The binder covers a largely helical surface of the target, a DUF2935 domain-containing protein from Acholeplasmataceae. Leucine and phenylalanine side chains make much of this surface hydrophobic, while charged residues and a tyrosine-bearing loop border it.

Target sequence: MNMEHELIYNEYAGWLLEHEELLSKLKQLDSLLLFRFENVLNVVDHLYNKLIDDPTYNEDDHDNFSFGFHYLHTQVEEIKKILVNLYNNDYLAMNVDAKKVNLLLNTIDFQHELLDLENYDAQSMEQLLNFETLIISKLTNKEKIDETLYKQLDDMSLQIFKRLNIEYYPIDSIFLEIADELGIIKE

The starting design is a 69-residue minibinder that lays two helices against this surface.

Starting sequence: SREVERLANAFLGMNRAVLRQLDDADNDPDFFTGNPEGVARLERAVEAAFDFFPYSMARLREIRRERRQ

The predicted pose of the binder on its target:
């Protein structure tokens, strides 16, 4: 186990203890929000346990753990802001807005992973960070998540595809078919 | 690669389609009270998109590992 990597493993363990009460509250409040968070947490926690118990270092597992923990940390901070607004009744939950936010954040995170895989581009990474900041600002100011925000993210995603030399071809309903083939859709 | 291109289009297309459906539902004042079958269909689509996210991320990371070998 690398000494620097051991530090982040200790940070993850401490982070879990720090957020134990919040995680418990999330289970009680919004099953859709918790469902996404719980899936990512399970993957990260699996990698954590593999890395601390494995006598042979695996660089890919460490990289995936590190990225996943950063994602969870970022998501928890955004979830805290959303929950504060919901609990204050200033932004009464329509589950719709929470679903929109999570799908937007998932898109940002996927684009980060794609850029890291294909060809890291600091400009594209900065654009994604700025867009994430915009989402946070809108939620903090209790602004509605609407079509304008989707179009901005869509335009940025197409620009990233262009920079990565990825052909864009939207496959609407076929996406559900692909998810079904992969065994992740339940009846 | 071809696999990465297909995966990226599938993921972004699915998230965009579900976001559009959520927005359409949100802008229809009668959708959630007057269309229970539509609501159920929307919830399944949302669940599918949420399930596809961790799978897609794991697959990108798996492809990265294969390229490092």
């Amino acid at each position: 186990m690398n000494m620097e990597h051991e530090l982040i493993y200790n940070e993850y363990a401490g982070w879990l203890l720090e957020h134990e009460e919040l995680l418990s509250k999330l289970k009680q409040l919004d099953s859709l929000l918790l469902f996404r968070f719980e899936n990512v947490l399970n993957v990260v926690d699996h990698l954590y346990n593999k890395l601390i118990d494995d006598p042979t270092y695996n660089e890919d597992d460490h990289d995936n753990f590190s990225f996943g923990f950063h994602y969870l940390h970022t998501q928890v901070e955004e979830i805290k802001k959303i929950l504060v607004n919901l609990y204050n009744n200033d932004y009464l939950a329509m589950n719709v807005d929470a679903k929109k936010v999570n799908l937007l954040l998932n898109t940002i995170d996927f684009q980060h992973e794609l850029l890291d895989l294909e060809n890291y581009d600091a400009q594209s990474m900065e654009q994604l960070l700025n867009f994430e900041t915009l989402i946070i600002s809108k939620l903090t100011n209790k602004e509605k998540i609407d079509e304008t925000l989707y179009k901005q993210l869509d335009d940025m995603s197409l620009q990233i595809f262009k920079r990565l030399n990825i052909e864009y071809y939207p496959i609407d309903s076929i996406f559900l078919e692909i998810a079904d083939e992969l065994g992740i859709i339940k009846e | 690669s071809r696999e990465v291109e297909r995966l990226a289009n599938a993921f972004l297309g699915m998230n965009r389609a579900v976001l559009r459906q959520l927005d359409d539902a949100d802008n229809d004042p009668d959708f959630f009270t007057g269309n229970p079958e539509g609501v159920a269909r929307l919830e399944r689509a949302v669940e599918a998109a949420f399930d596809f996210f961790p799978y897609s991320m794991a697959r990108l990371r798996e492809i990265r590992r294969e390229r490092r070998q």

All structures and outcomes here are computed, not measured, and each change in binding reflects a prediction of the variant's interface. Every trial modifies the baseline, the best design so far. Replacements are always in the binder, and residues numbered above 69 always belong to the target.

## Trial 1: D23E

The D23E variant is predicted to outperform the baseline. In helix 1, D23 forms a salt bridge with the target's K100 and touches Y150, but lies near the like-charged E147. Glutamate, one methylene longer, keeps the salt bridge and adds a hydrogen bond to Y150. Its reach probably helps, although the whole binder also settles differently. D23E is carried forward.

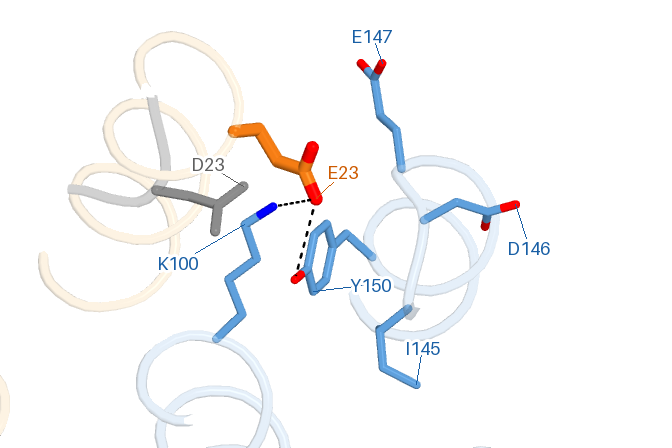
D23E near the target's K100, E147 and Y150, with the old side chain gray, the new one orange and target residues blue. Dashes in these pictures mark polar contacts in a single prediction; the text counts only contacts that most of the models share.

## Trial 2: F11I + F53E

After F11I + F53E, the binder is expected to hold the target far more loosely than the baseline does. F11, in helix 1, rests against the target's N106, T107 and F110, and F53, in helix 2, against N106 and D109. The variant cannot be placed reliably, so its contacts are unknown. Losing both rings and introducing a negative charge near D109 are plausible causes.

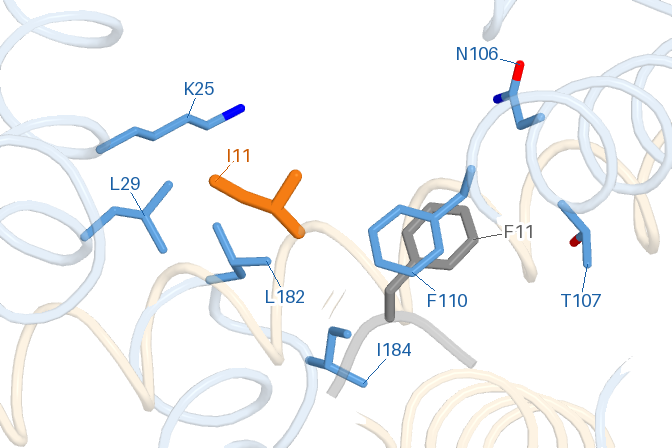
F11I, laid onto the earlier design's pose, near the target's N106, T107 and F110.

## Trial 3: E62R

Against the baseline, E62R ranks lower for predicted binding. Neither glutamate nor arginine at this helix 2 position makes a lasting contact with the target. The binder moves, and its A8 and L12 lose the target's L114 and Y168, respectively, but no local contact explains why.

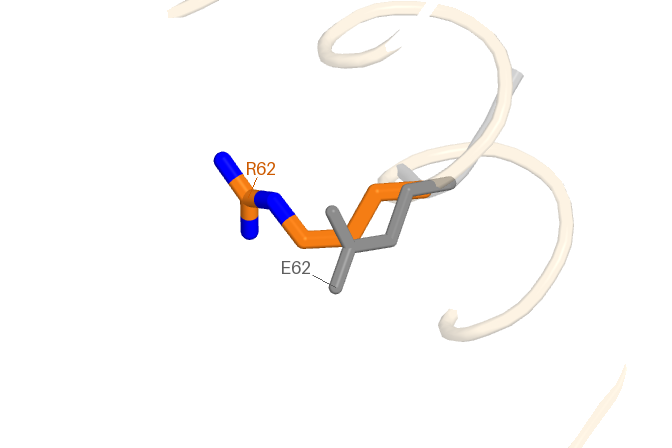
E62R, with the old binder laid onto the new pose and no target residue close enough to draw.

## Trial 4: E5Q + N9Y + F11M + R61V

Calculations indicate that E5Q + N9Y + F11M + R61V disfavors complex formation. In helix 1, Q5 rests on the target's I166, which E5 only grazes. Y9 spreads onto L158 and F161 but gives up the hydrogen bonds from N9 to the backbone of E167 and Y169, and M11 loses contact with T107. In helix 2, V61 cannot reproduce the salt bridge from R61 to E113. The added hydrophobic contact apparently fails to repay these losses.

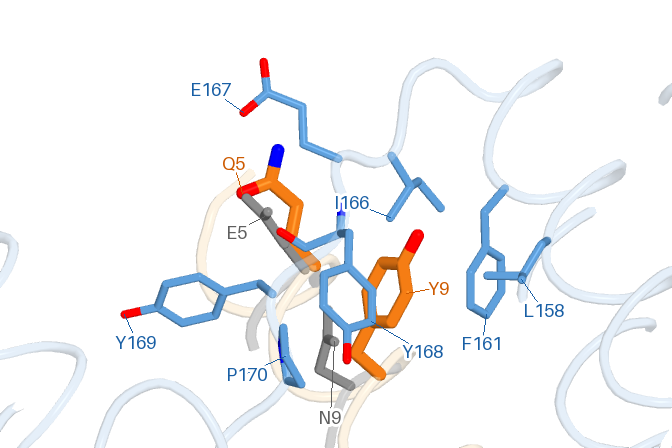
N9Y and E5Q near the target's F161 and I166 to Y169, with the old binder laid onto the new pose.

## Trial 5: R59A + R67L

The R59A + R67L variant is predicted to fall far short of the baseline. Both positions lie in helix 2, where neither R59 nor A59 engages the target consistently. R67 forms a salt bridge with the target's E118 and a hydrogen bond to the backbone of L117, whereas leucine keeps only nonpolar contact with L117. Losing these polar links is the likelier cause, although the pair is not separated.

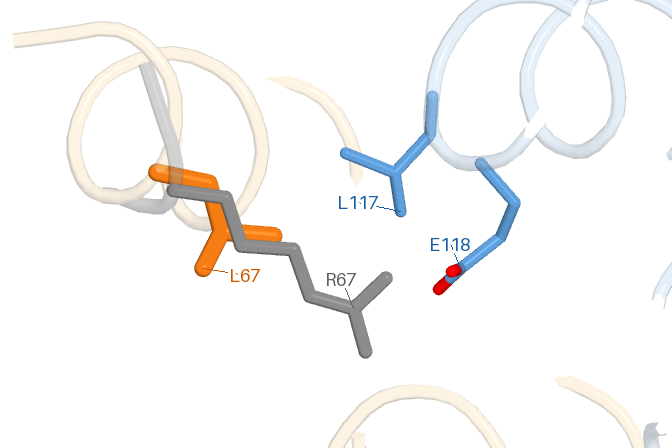
R67L beside the target's L117 and E118.

## Trial 6: A8W + L12H + R44D + F50E

With A8W + L12H + R44D + F50E, the modelled grip is looser than the baseline's. In helix 1, A8 sits against the target's F110, L114 and F161; tryptophan loses L114 and extends to T107, Q111 and Y168. H12 trades leucine's contacts with S157, F161 and Y168 for a hydrogen bond to D154 and contact with I171.

In helix 2, D44 loses a marginal contact with I184, while E50 replaces the ring's packing with a salt bridge to K99 and a hydrogen bond to N102. The binder moves, and its N9 loses the bond to E167. Added bulk and polarity beside F161 may be responsible.

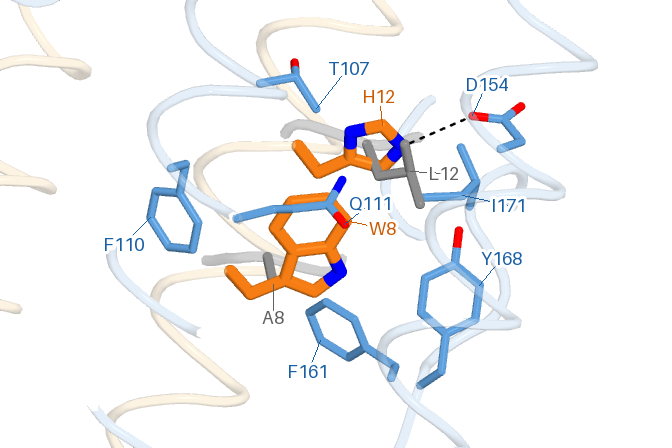
A8W and L12H near the target's F110, D154, F161 and Y168.

## Trial 7: A10M + L22Y + F52L + R59Y

Compared with the baseline, A10M + L22Y + F52L + R59Y ranks far lower for predicted binding. In helix 1, M10 adds the target's L182 to its contact with I178, and Y22 adds L103 to V96, K99 and K100. In helix 2, L52 leaves I178 and L182 for I184, and position 59 stays clear of the target. The binder is displaced, and its L19 loses K100. Larger side chains may disturb the fit, but no single cause is isolated.

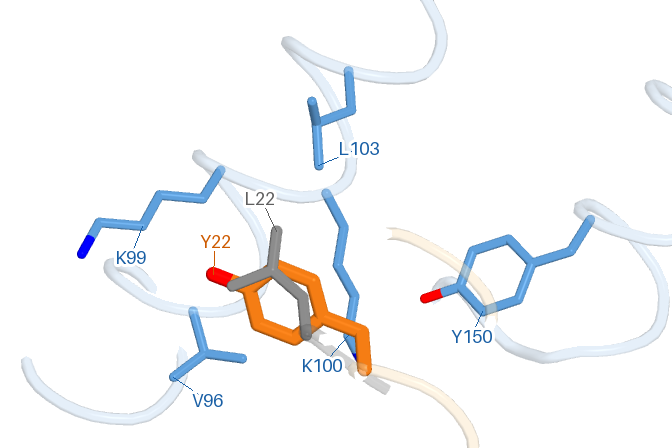
L22Y near the target's V96, K99, K100 and L103.

## Trial 8: E5A + G13A

The calculations suggest that E5A + G13A favors complex formation. Both positions are in helix 1. Like E5, A5 only brushes the target's I166, E167 and Y169, but it places no negative charge near E167. A13 rests against F175, which glycine scarcely reaches. Alanine also supports a helix much better than glycine does, so packing, charge and stability could all contribute. Both replacements are carried forward.

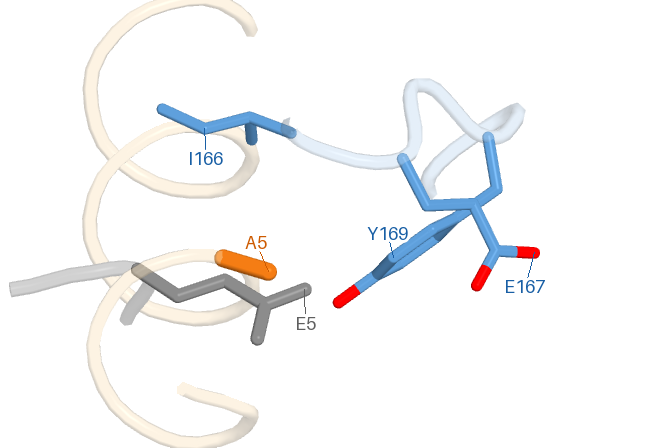
E5A beside the target's I166, E167 and Y169.

## Trial 9: N15G + R61T

The N15G + R61T variant is predicted to underperform the baseline. In helix 1, glycine removes the light contact of N15 with the target's L103 and T107 and may loosen the helix. In helix 2, T61 loses the salt bridge to E113. That bridge is also missing in trial 4, which suggests it matters, though neither trial tests it alone.

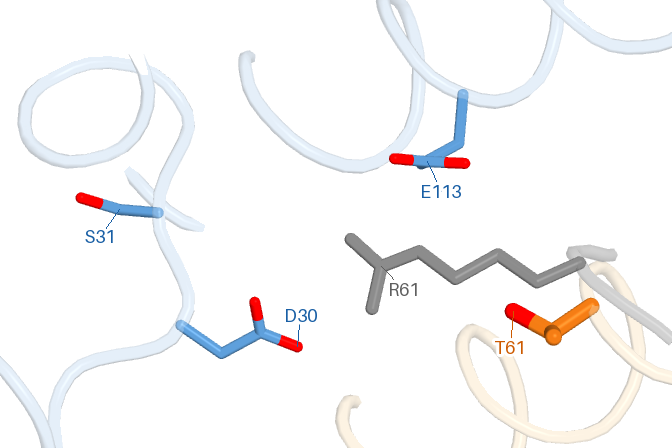
R61T near the target's D30, S31 and E113.

## Trial 10: N9I + D26Q

After N9I + D26Q, the binder is expected to hold on less tightly than the baseline. Both positions lie in helix 1. I9 nestles against the target's I166, Y168 and I171, but its side chain cannot hydrogen-bond to the loop backbone as asparagine does. Q26 avoids repulsion from D97 and hydrogen-bonds to D97 and K100, yet surrenders the salt bridges from D26 to K100 and K144. Either loss could account for the decline.

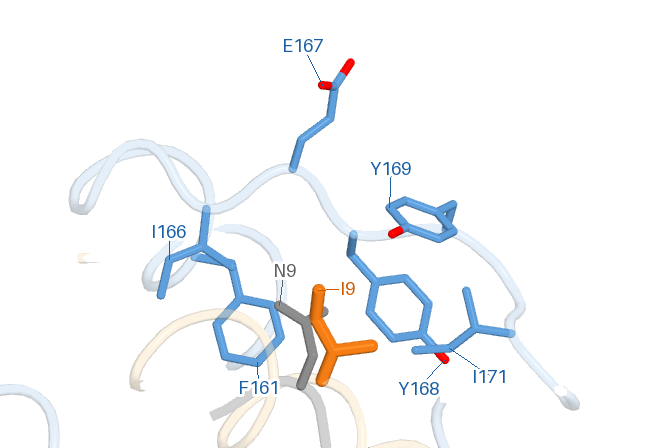
N9I near the target's I166, E167, Y168, Y169 and I171.

## Trial 11: N9H

N9H ranks about level with the baseline for predicted binding. Histidine keeps the hydrogen bond to the backbone of the target's E167, loses the one to Y169 and gains contact with F161. A polar ring therefore seems an adequate substitute for the amide. The baseline retains N9.

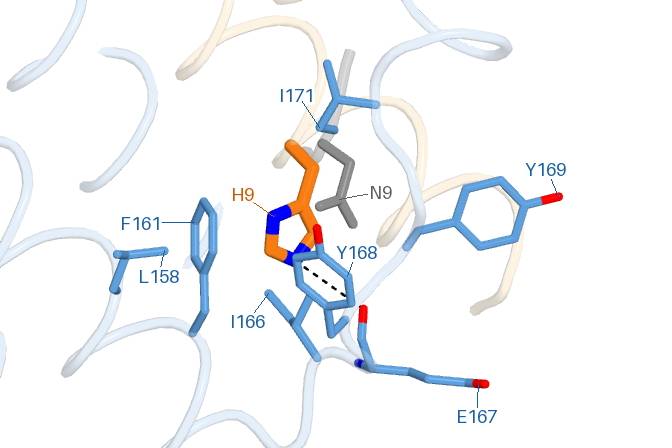
N9H near the target's F161, E167, Y168 and Y169.

## Trial 12: A8L + N15Q

Calculations indicate that A8L + N15Q strongly disfavors the complex. In helix 1, A8 fits against the target's F110, L114 and F161, while N15 skims L103 and T107. No dependable arrangement emerges for the variant. Crowding at position 8 is possible, but the larger tryptophan still permits a modelled complex in trial 6, so size alone is an incomplete explanation.

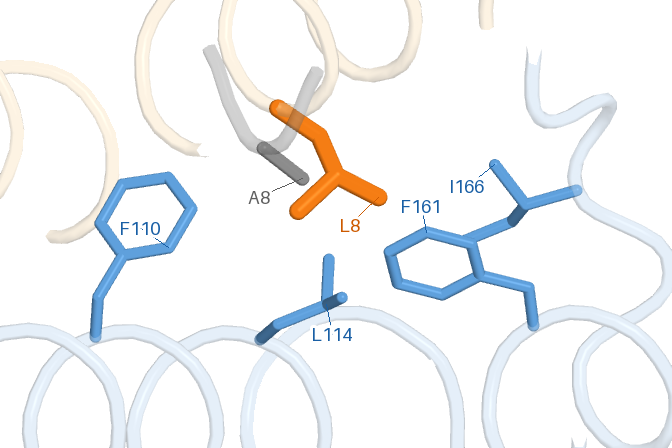
A8L near the target's F110, L114, F161 and I166.

## Trial 13: L60S

The L60S variant is predicted to perform worse than the baseline. In helix 2, L60 lies against the target's F110, E113 and L114. Serine gains a hydrogen bond to E113 but reaches neither hydrophobic residue. This single replacement suggests that covering F110 and L114 is worth more than the new polar bond.

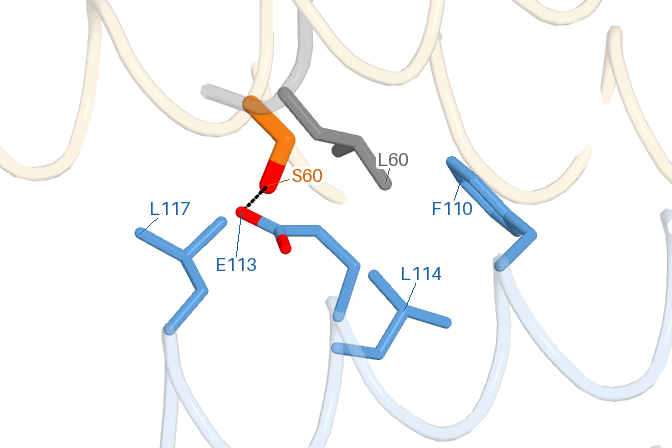
L60S near the target's F110, E113, L114 and L117.

## Trial 14: F32V

After F32V, the modelled hold is about as tight as the baseline's. F32, in the binder's connecting loop, touches the target's M94 and V96, and the smaller valine loses both. These peripheral contacts appear to contribute little. The baseline retains F32.

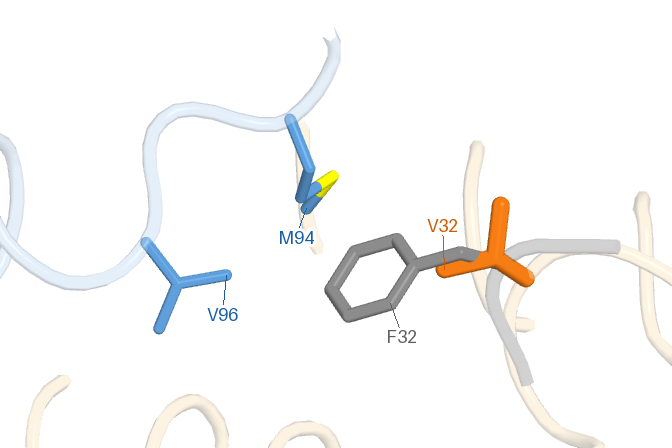
F32V near the target's M94 and V96.

## Trial 15: R20E + E43A + F50N + R64K

Set against the baseline, R20E + E43A + F50N + R64K ranks higher for predicted binding. In helix 1, E20 reaches the target's Y150, whereas R20 has no stable partner. In helix 2, A43 gives up contact with M94, N50 exchanges packing against K99, N102 and L103 for a hydrogen bond to N102, and K64 forms a salt bridge with D116 while keeping arginine's contact with L117.

Better polar pairing may explain the gain, but the credit cannot be divided. The binder's E23 also loses its hydrogen bond to Y150, so that bond appears dispensable here. All four replacements are carried forward.

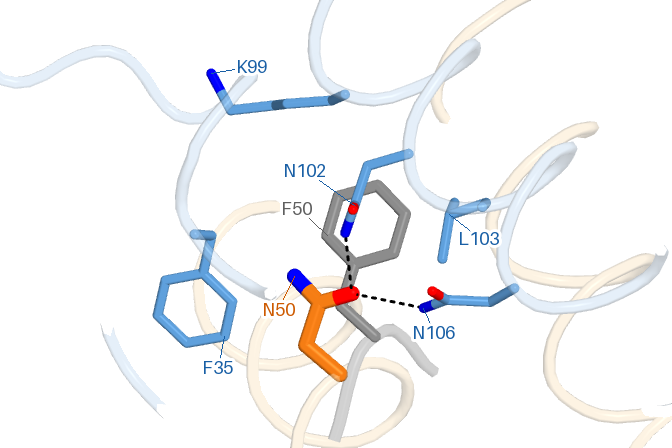
F50N near the target's K99, N102, L103 and N106.

## Trial 16: A10V

A10V is computed to be roughly neutral toward complex formation. In helix 1, alanine touches the target's I178, whereas valine touches E177 instead. The extra bulk seems merely to exchange one contact for another, and the baseline retains A10.

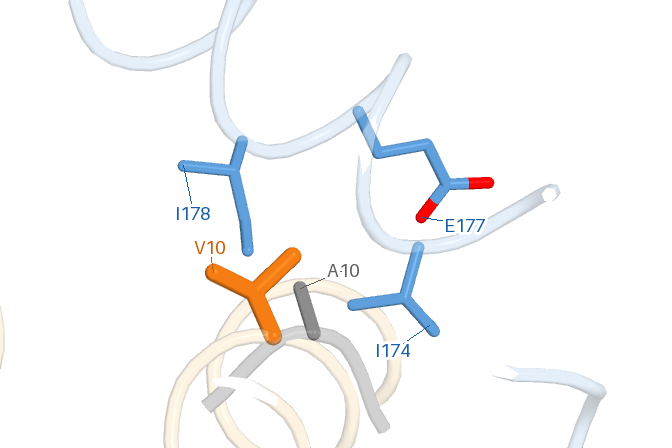
A10V near the target's I174, E177 and I178.

## Trial 17: N9T + R67T

The N9T + R67T variant is predicted to perform far below the baseline. In helix 1, T9 keeps the hydrogen bond to the backbone of the target's Y169 but loses that to E167. In helix 2, T67 hardly reaches L117 and loses the salt bridge to E118. The parallel with trial 5 points toward R67, although T9 may share the cost.

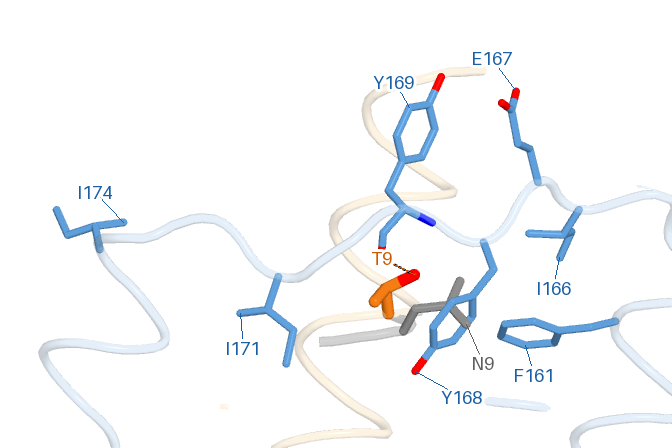
N9T near the target's E167, Y168, Y169 and I171.

## The resulting design

The best design is that of trial 15, which combines E5A, G13A, R20E, D23E, E43A, F50N and R64K. Its interface is modelled with confidence, and its predicted binding far exceeds that of the starting design.

Final sequence: SREVARLANAFLAMNRAVLEQLEDADNDPDFFTGNPEGVARLARAVEAANDFFPYSMARLREIKRERRQ

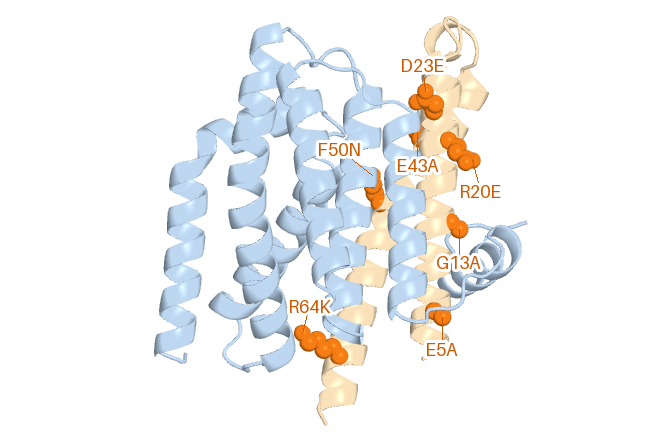
The final complex, with the target pale blue, the binder pale orange and side chains that differ from the start as orange spheres.

## What the target wants

The predictions favor a close-fitting hydrophobic center. The binder's A8, F11, L12, M57 and L60 cover the target's F110, L114 and F161, while L19 and L22 extend the packing toward L103 and V96. The clearest evidence is for leucine at 60. Combined replacements also suggest keeping position 8 small and positions 11 and 53 aromatic.

Around this center, the predictions favor complementary polar groups: glutamate at 23 and aspartate at 26 facing the target's lysines, and R61, K64 and R67 facing E113, D116 and E118. Position 9 suits asparagine or histidine, each bonding to the backbone of E167. Alanines at 5 and 13, and E20, A43, N50 and K64, are supported only as groups. Positions 10 and 32 tolerate valine.

The predictions argue against stripping the arginines at 61 and 67, trading central hydrophobic packing for a hydrogen bond, or adding bulk simply to touch more of the target. Even a position away from the interface deserves care, as E62R shows.